# Editing a nanobody against a halobacterial output domain

Target, a halobacterial output domain-containing protein from unclassified Halobacteriales: MSQSTTIRMSEFDVEGTEPLSRTIYGAVAEAKGVDPLDLAPLAQVIDCDSLDKFVAQSSDNVTFSIQFEYAGCRVTITETEISIDPKEDS

Starting nanobody (VHH): QVQLVESGGGLVQAGGSLRLSCAASGFTSSSDAMGWYRQAPGKEREFVAAIVPSINAEYYADSVKGRFTISRDNAKNTVYLQMNSLKPEDTAVYYCAVTSSYGLGDESEYDYWGQGTQVTVSS

The two are predicted to dock like this:
């Protein structure tokens, strides 16, 4: 069973929030043990540009929760962290 | 033409709960963002919560985090605001609003507004 992974938002934001979509992509690939290029496009699940813009513009006095499933993982994004929870095989 | 009808407001004691509903008609897009704003007497209207279906996001003002939950029933084209642990400072007229943009809490991005429903929280 894969274990849940949590990434603090402060740990990857060197230049801004554009890496958020890239960070999700890489974290899921690592949790699944695959090359990121072998994953289905994240854009098939969620609007990546809207996701990056939303997070970049909403960081001050608000909280948010974004949840979706991607490549067999539940991805949860808040203002403080990204959580990757691999779903059990059924 | 888009019409928004709020309901569920009323008088409640502090610590109590209310569930607001906003039924939308005149549009069919499940991707439209819907949100709640509130205005207390003598104050400017402030953002409360929004649901942004295009990115599966729920968005809350810090003042209501952990107490309010927004949800949407696409089959009924209705948005709900579950308000728990209510405080006297939550007393306000609550407005539903809808937009085809991202619904990022900027009041100017909302195209249509309801008439409002009064929520009064007594101590």
């Amino acid at each position: 069973m894969s274990q849940s992974t949590t990434i603090r938002m402060s740990e990857f934001d060197v230049e801004g929030t554009e890496p958020l979509s890239r960070t999700i992509y890489g974290a899921v690939a690592e949790a699944k043990g695959v090359d990121p290029l072998d994953l289905a496009p994240l854009a098939q699940v969620i609007d990546c540009d809207s996701l990056d813009k939303f997070v970049a513009q909403s960081s001050d006095n608000v909280t948010f929760s974004i949840q979706f499933e991607y490549a067999g993982c539940r991805v949860t994004i808040t203002e403080t962290e990204i959580s990757i929870d691999p779903k059990e095989d059924s | 033409q888009v019409q928004l009808v709020e309901s569920g407001g009323g008088l409640v004691q502090a610590g109590g709960s209310l569930r607001l509903s906003c039924a939308a008609s005149g549009f069919t897009s499940s991707s439209d963002a819907m949100g709640w704003y509130r205005q207390a007497p003598g104050k400017e209207r402030e953002f409360v919560a929004a649901i942004v279906p295009s990115i599966n996001a729920e968005y809350y003002a810090d003042s209501v985090k952990g107490r309010f939950t927004i949800s949407r029933d696409n089959a009924k084209n209705t948005v709900y605001l579950q308000m728990n642990s209510l405080k006297p400072e939550d007393t306000a007229v609550y407005y539903c609003a809808v937009t085809s943009s991202y619904g990022l809490g900027d009041e100017s991005e909302y195209d249509y507004w309801g008439q409002g429903t009064q929520v009064t929280v007594s101590s």

The site spans a helical stretch of the target (Ser50, Leu51, Lys53, Phe54, Gln57), the loop before it (Ile46, Asp47) and a strand from Val62 to Phe68. All structures and binding changes are computed by a structure prediction model, not measured. Residues are numbered sequentially along each chain, without an antibody scheme, and every edit is to the binder.

## Trial 1: Asn56 to Phe, Tyr102 to Asn

Asn56 in CDR2 becomes Phe and Tyr102 in CDR3 becomes Asn. Neither has known contacts, because the model cannot place the starting design reliably. The pair is predicted to strengthen binding and becomes the current lead. Phe56 lies against target Ile46 and Phe68, while Asn102 only grazes target Ser50. The new hydrophobic contact may anchor the loop, though the edits are not separated.

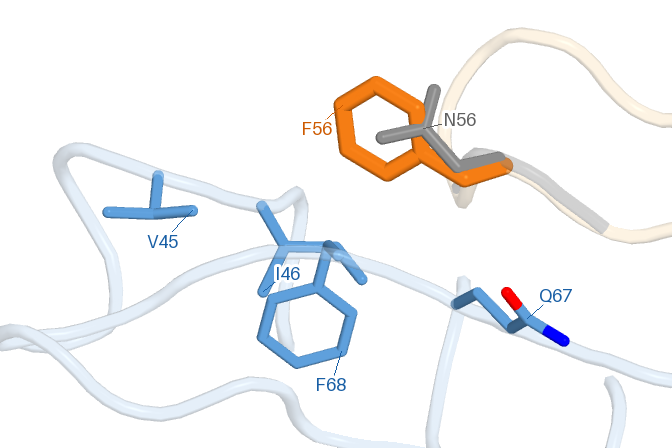
Asn56 to Phe near target Ile46 and Phe68, with the old side chain gray, the new one orange and target residues blue. These views use one predicted model apiece and draw its polar contacts as dashes; the text follows the consensus of the predictions, so the two can differ.

## Trial 2: Glu58 to Asp, Leu104 to Phe

Glu58 (CDR2), whose backbone hydrogen-bonds to that of target Ser65, becomes Asp. Leu104 (CDR3), resting on target Phe54 and Gln57, becomes Phe. Expected affinity is essentially unchanged, so the current lead stays. Both positions keep their partners, which may explain the tolerance, and binder Asp62 adds a hydrogen bond to target Thr63.

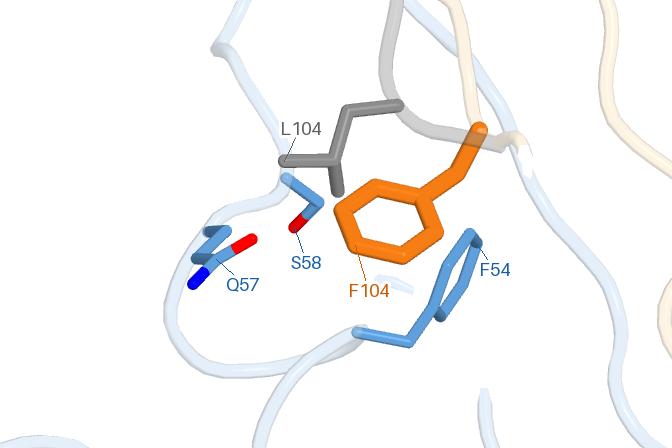
Leu104 to Phe beside target Phe54 and Gln57.

## Trial 3: Ala57 to Arg, Asn102 to Leu, Gly103 to Arg

Ala57 (CDR2) touches target Phe54 and Ile66, Asn102 grazes target Ser50, and Gly103 (CDR3) has no lasting partner. Changing them to Arg, Leu and Arg is predicted to weaken binding sharply, and the variant is dropped. No reliable pose remains. A long, charged residue may fit poorly in alanine's hydrophobic spot, but any of the edits could contribute.

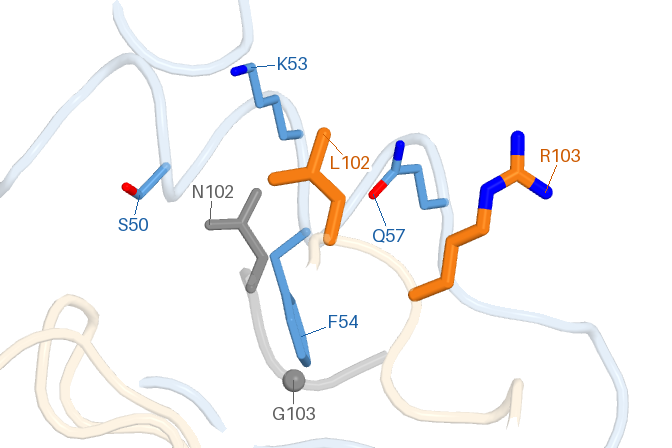
Asn102 to Leu and Gly103 to Arg, laid onto the earlier pose near target Ser50, Lys53, Phe54 and Gln57.

## Trial 4: Leu104 to Thr

Leu104, against target Phe54 and Gln57, becomes the smaller, polar Thr. Predicted binding holds level, and the edit is not kept. Thr104 meets target Ser50 and Phe54, so this position appears to accept varied side chains.

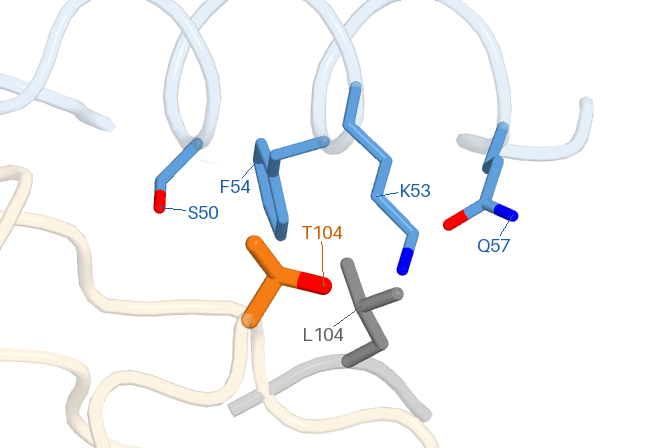
Leu104 to Thr near target Ser50, Phe54 and Gln57, with the old binder laid onto the new pose.

## Trial 5: Gly103 to Ile

Gly103, without a stable target contact, becomes Ile. No appreciable change in affinity is expected, and the current lead stands. Ile103 reaches target Lys53, but contact with such a flexible side chain may be worth little.

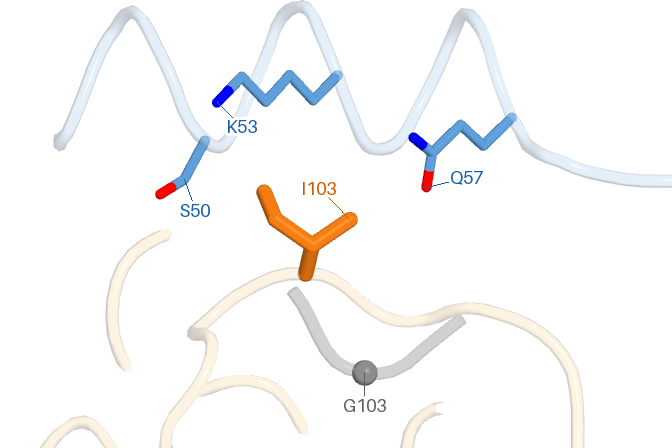
Gly103 to Ile near target Lys53, with the old binder laid onto the new pose.

## Trial 6: Phe56 to Ile, Tyr59 to Asn, Asn102 to Val

Phe56 contacts target Ile46 and Phe68, Tyr59 (CDR2) covers target Phe54, Val62 and Phe64, and Asn102 brushes target Ser50. Substituting Ile, Asn and Val is expected to reduce affinity greatly, and the set is discarded. The model can no longer place the binder, plausibly because both rings have left their hydrophobic patches.

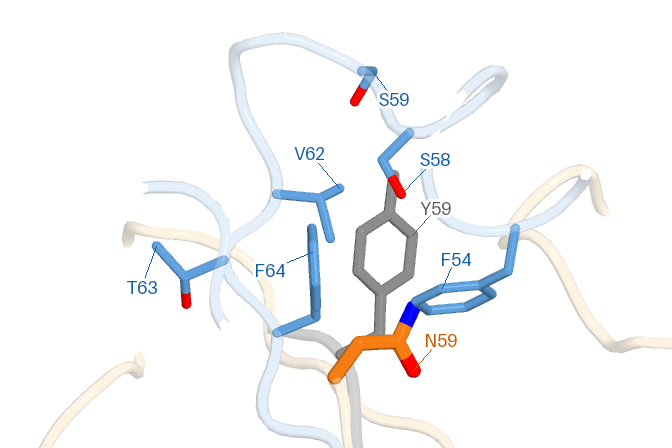
Tyr59 to Asn near target Phe54, Val62 and Phe64.

## Trial 7: Phe56 to Ile

Phe56, next to target Ile46 and Phe68, becomes Ile with no other edit. This is predicted to weaken binding severely, so Phe stays. The pose is again lost. Hydrophobicity alone seems insufficient: branched Ile probably lacks the ring's reach and flat face.

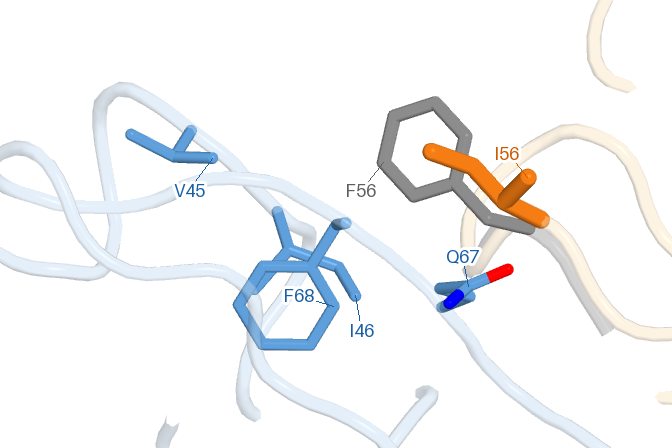
Phe56 to Ile near target Ile46 and Phe68.

## Trial 8: Tyr59 to Phe

Tyr59, lying over target Phe54, Val62 and Phe64, loses its hydroxyl to become Phe. The edit is expected to enhance affinity and gives the new current lead. The ring keeps its partners, and this nonpolar patch probably suits it better without a polar group. Binder Asn102 now reaches target Phe54, while binder Ala57 leaves that residue and binder Asp62 leaves target Val62.

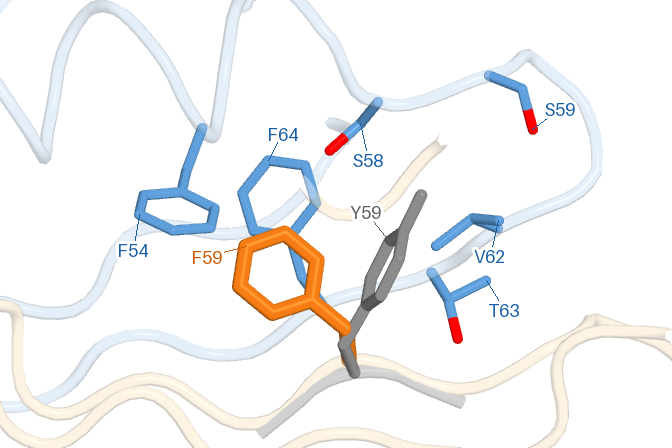
Tyr59 to Phe beside target Phe54, Val62 and Phe64.

## Trial 9: Glu58 to Thr, Asn102 to Tyr, Leu104 to Thr

Glu58 pairs with the backbone of target Ser65. Asn102 hydrogen-bonds to target Ser50 and touches target Lys53 and Phe54, the latter shared with Leu104. With Thr, Tyr and Thr in their places, binding is predicted to weaken markedly, and the current lead is retained. Thr58 keeps the backbone bond, but Tyr102 bonds to target Gln57 instead of Ser50. Thr104 makes only glancing contact, and binder Val52 leaves target Phe54. Looser packing there may contribute.

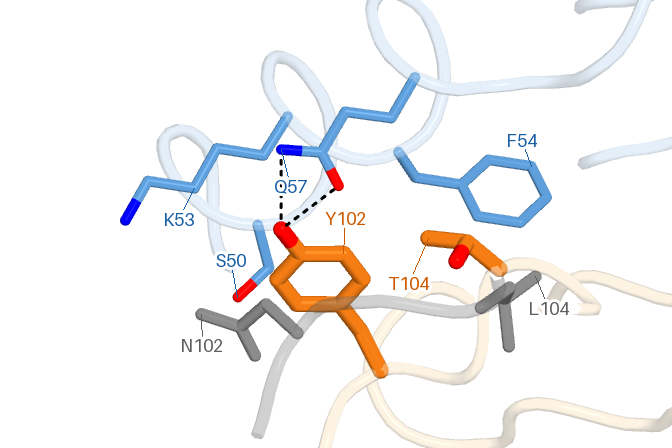
Asn102 to Tyr and Leu104 to Thr near target Ser50, Lys53, Phe54 and Gln57.

## Trial 10: Ser54 to His, Ile55 to Ser, Ala57 to Gln

In CDR2, Ser54 shares a backbone hydrogen bond with target Asp47, Ile55 nestles among target Ile46, Ser50, Leu51 and Phe54, and Ala57 touches target Ile66. Changing them to His, Ser and Gln is expected to reduce affinity steeply, and none is kept. No dependable pose emerges, perhaps because polar groups now face a largely hydrophobic surface.

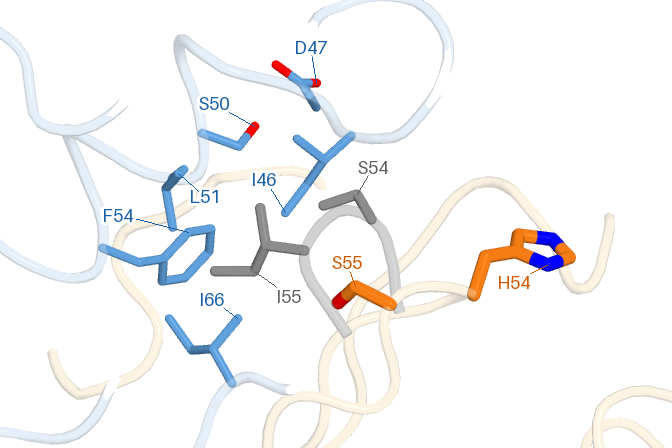
Ile55 to Ser and Ser54 to His, laid onto the earlier pose near target Ile46, Asp47, Leu51 and Phe54.

## Trial 11: Phe59 to Tyr, Gly103 to Arg, Leu104 to Asn

Phe59, on target Phe54, Val62 and Phe64, reverts to Tyr. Gly103, skimming target Phe54 and Gln57, becomes Arg, and Leu104, on target Phe54, becomes Asn. The combination is predicted to weaken binding and is set aside. Arg103 hydrogen-bonds to target Gln57, but binder positions 52, 102 and 104 lose target Phe54. The restored hydroxyl probably costs something too, given trial 8.

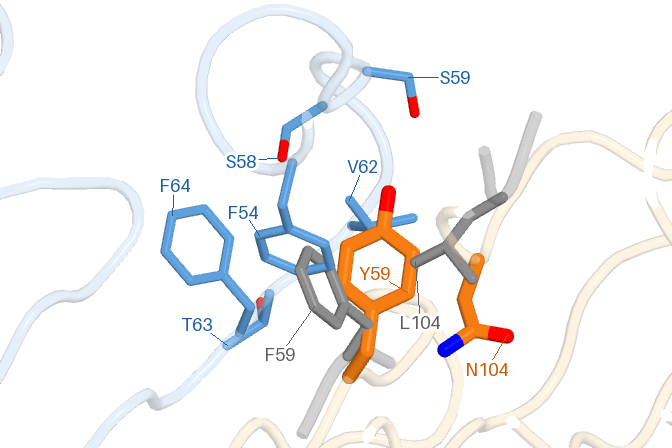
Phe59 to Tyr and Leu104 to Asn near target Phe54, Val62 and Phe64.

## Trial 12: Asn102 to Leu, Gly103 to Arg

Asn102, contacting target Ser50, Lys53 and Phe54, becomes Leu, and Gly103, just brushing target Phe54 and Gln57, becomes Arg. Together they are predicted to strengthen binding, making this the current lead. Leu102 rests on target Phe54 and bonds to target Gln57 through its own backbone. Arg103 lies along that glutamine and bonds to its backbone. Binder Ala33 (CDR1) gains target Phe54 as Leu104 loses it, and binder Ser100 forms a backbone bond to target Lys53. CDR3 seems to fit the helix better. This casts suspicion on Arg57 in trial 3, although that variant also had Tyr59.

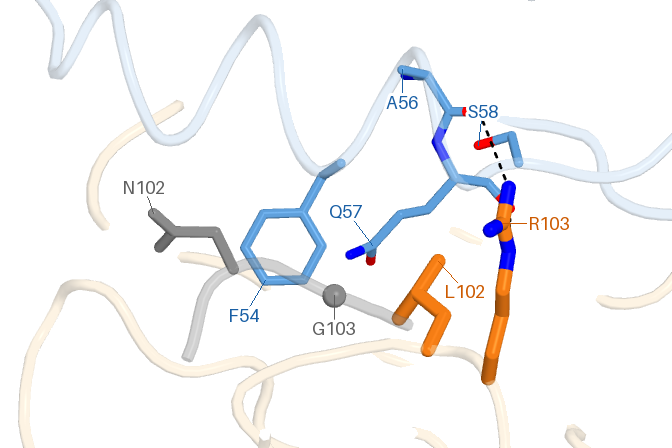
Asn102 to Leu and Gly103 to Arg near target Phe54 and Gln57, with the old binder laid onto the new pose.

## Trial 13: Ser31 to Thr, Ala33 to Met

In CDR1, Ser31 hydrogen-bonds to target Asp47 and Ala33 touches target Phe54. Enlarging them to Thr and Met is expected to reduce affinity substantially, so the current lead stays. Thr31 loses the bond, Met33 finds no stable partner, and binder Val52 and Asp62 lose contacts. The added bulk may displace the binder.

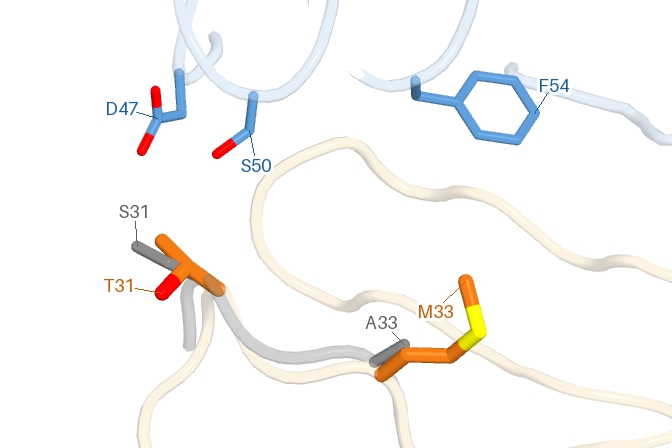
Ser31 to Thr and Ala33 to Met near target Asp47, Ser50 and Phe54.

## Trial 14: Ser100 to Tyr, Leu102 to Val, Arg103 to Tyr

In CDR3, Ser100 bonds through its backbone to target Lys53, Leu102 contacts target Phe54 and Gln57, and Arg103 bonds to the backbone of target Gln57. Switching to Tyr, Val and Tyr is predicted to weaken binding, and the variant is dropped. Tyr100 has no persistent contact. Val102 and Tyr103 still touch the helix, but they and binder Ser101 no longer hydrogen-bond to target Gln57, a plausible cause.

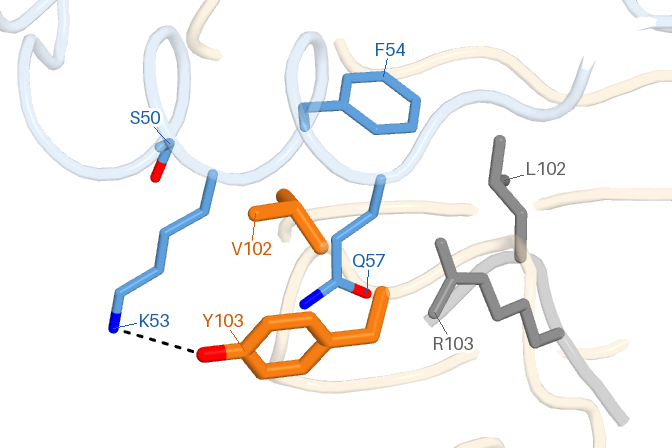
Arg103 to Tyr and Leu102 to Val near target Lys53, Phe54 and Gln57, with the old binder laid onto the new pose.

## Trial 15: Glu58 to His, Ser100 to Tyr, Ser101 to Asn

Glu58, Ser100 and Ser101 hydrogen-bond to target Ser65, Lys53 and Gln57, respectively. Replacing them with His, Tyr and Asn is expected to enhance affinity, and the variant becomes the current lead. Those bonds persist, Tyr100 and Asn101 add packing against their partners, and binder Ser31 gains a bond to target Ser50, though Arg103 loses its packing on target Gln57. The extra surface may help, as may removing a negative charge near an acidic target. No edit is isolated.

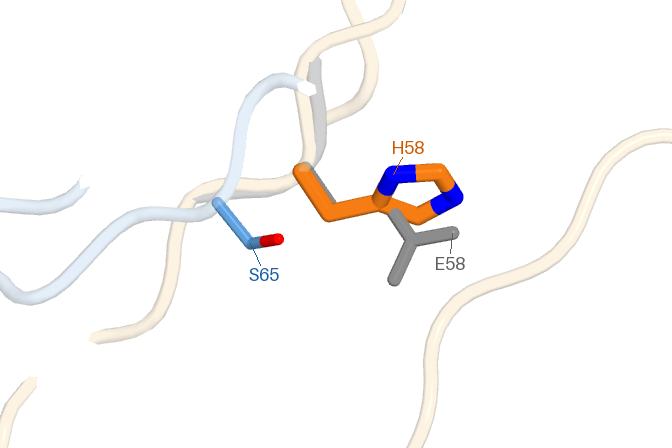
Glu58 to His beside target Ser65.

## Trial 16: Phe59 to Ser

Phe59, spanning target Phe54, Val62 and Phe64, becomes Ser. Binding is predicted to weaken greatly, so Phe remains. Ser59 bonds to the backbone of target Thr63 but retains only target Phe64 from the patch, and binder Ser31 and Ala33 lose their contacts. A hydrogen bond apparently cannot replace the ring's nonpolar surface.

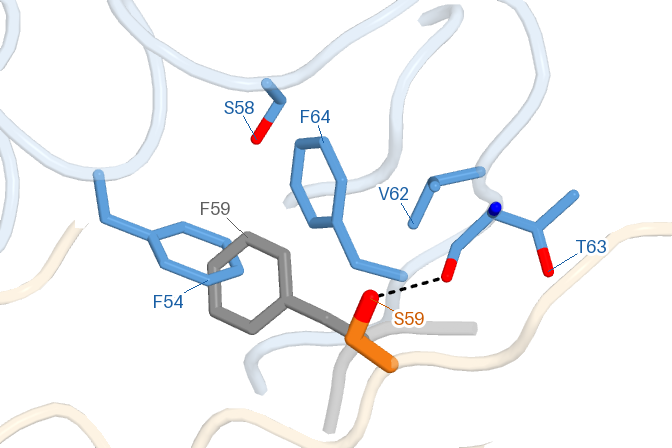
Phe59 to Ser near target Phe54, Val62, Thr63 and Phe64.

## Trial 17: Ser31 to Lys, Ala57 to Asn

Ser31, bonded to target Asp47 and Ser50, becomes Lys, and Ala57, against target Ile66, becomes Asn. The pair is expected to reduce affinity drastically and is discarded. The binder has no credible placement. Lysine could in principle pair with aspartate, but both positions may be too confined for larger residues.

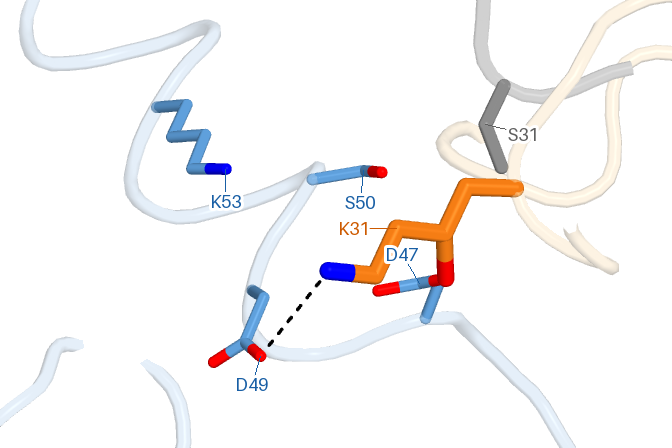
Ser31 to Lys near target Asp47, Asp49 and Ser50.

## Trial 18: His58 to Thr, Phe59 to Tyr

His58, backbone-paired with target Ser65, becomes Thr, and Phe59, over target Phe54, Val62 and Phe64, becomes Tyr. These edits are predicted to weaken binding considerably, leaving the current lead in place. Both positions keep their partners, yet binder Ser31 and Ala33 lose theirs. The hydroxyl may shift the binder, but the contacts do not fully explain the size of the drop.

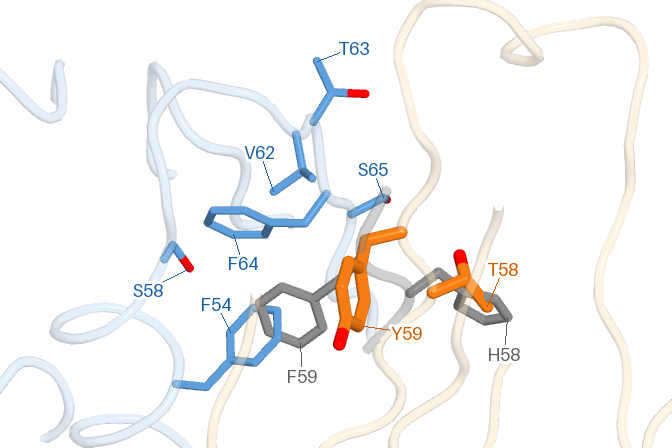
Phe59 to Tyr and His58 to Thr near target Phe54, Val62, Phe64 and Ser65.

## Trial 19: Ile55 to Tyr, Asn101 to Phe

Ile55, surrounded by target Ile46, Asp47, Ser50, Leu51 and Phe54, becomes Tyr. Asn101, bonded to target Gln57, becomes Phe. Affinity is expected to fall sharply, and neither edit is kept. The model finds no convincing pose. Tyr may overfill the pocket, and Phe has no side-chain group for the hydrogen bond.

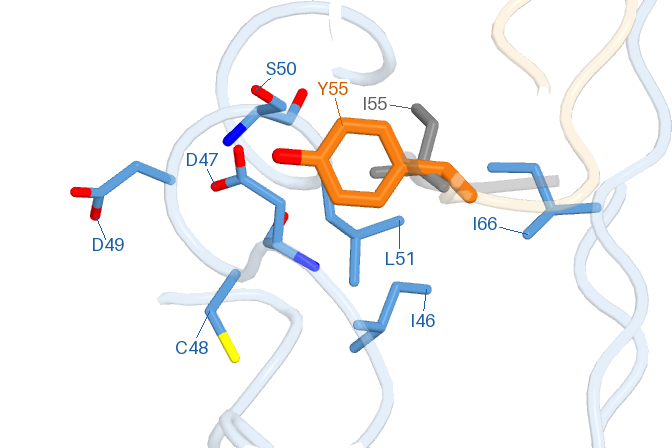
Ile55 to Tyr, laid onto the earlier pose near target Ile46, Asp47, Ser50 and Leu51.

## The final design

The best design comes from trial 15 and carries Phe56, His58, Phe59, Tyr100, Asn101, Leu102 and Arg103. It is predicted to bind far more strongly than the start, with a confidently modelled interface.

Final sequence: QVQLVESGGGLVQAGGSLRLSCAASGFTSSSDAMGWYRQAPGKEREFVAAIVPSIFAHFYADSVKGRFTISRDNAKNTVYLQMNSLKPEDTAVYYCAVTYNLRLGDESEYDYWGQGTQVTVSS

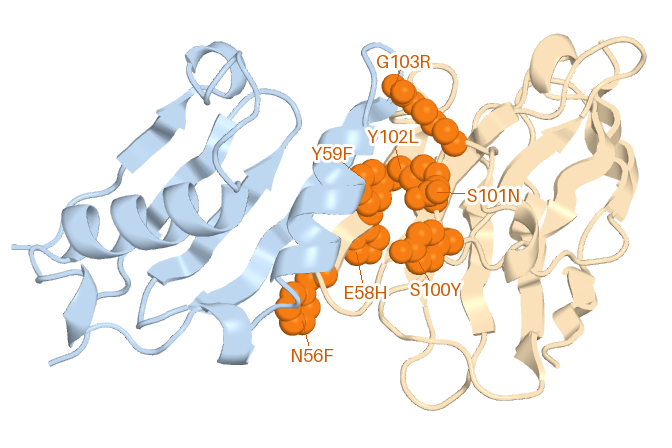
The final complex, with the target pale blue, the binder pale orange and side chains that differ from the start as orange spheres.

## What this target wants

The predictions favor a hydrophobic CDR2. Single edits give the firmest support to binder Phe56, against target Ile46 and Phe68, and binder Phe59, over target Phe54, Val62 and Phe64. Combined edits suggest keeping Ile55 in its pocket and small residues at binder positions 31, 33 and 57. Backbone bonds from binder Ser54, His58 and Tyr60 to target Asp47, Ser65 and Thr63 hold the register.

In CDR3, the predictions favor Leu102 on target Phe54, Tyr100 along target Lys53, and hydrogen bonds from Asn101 and Arg103 to target Gln57, although these residues arrive in groups. Position 104 appears more permissive.

The model disfavors Ile at binder position 56 and Ser or Tyr at 59. Less certainly, since these are tested only in combination, it disfavors Ser or Tyr at 55, larger polar residues at 57, Thr at 58 and added bulk in CDR1.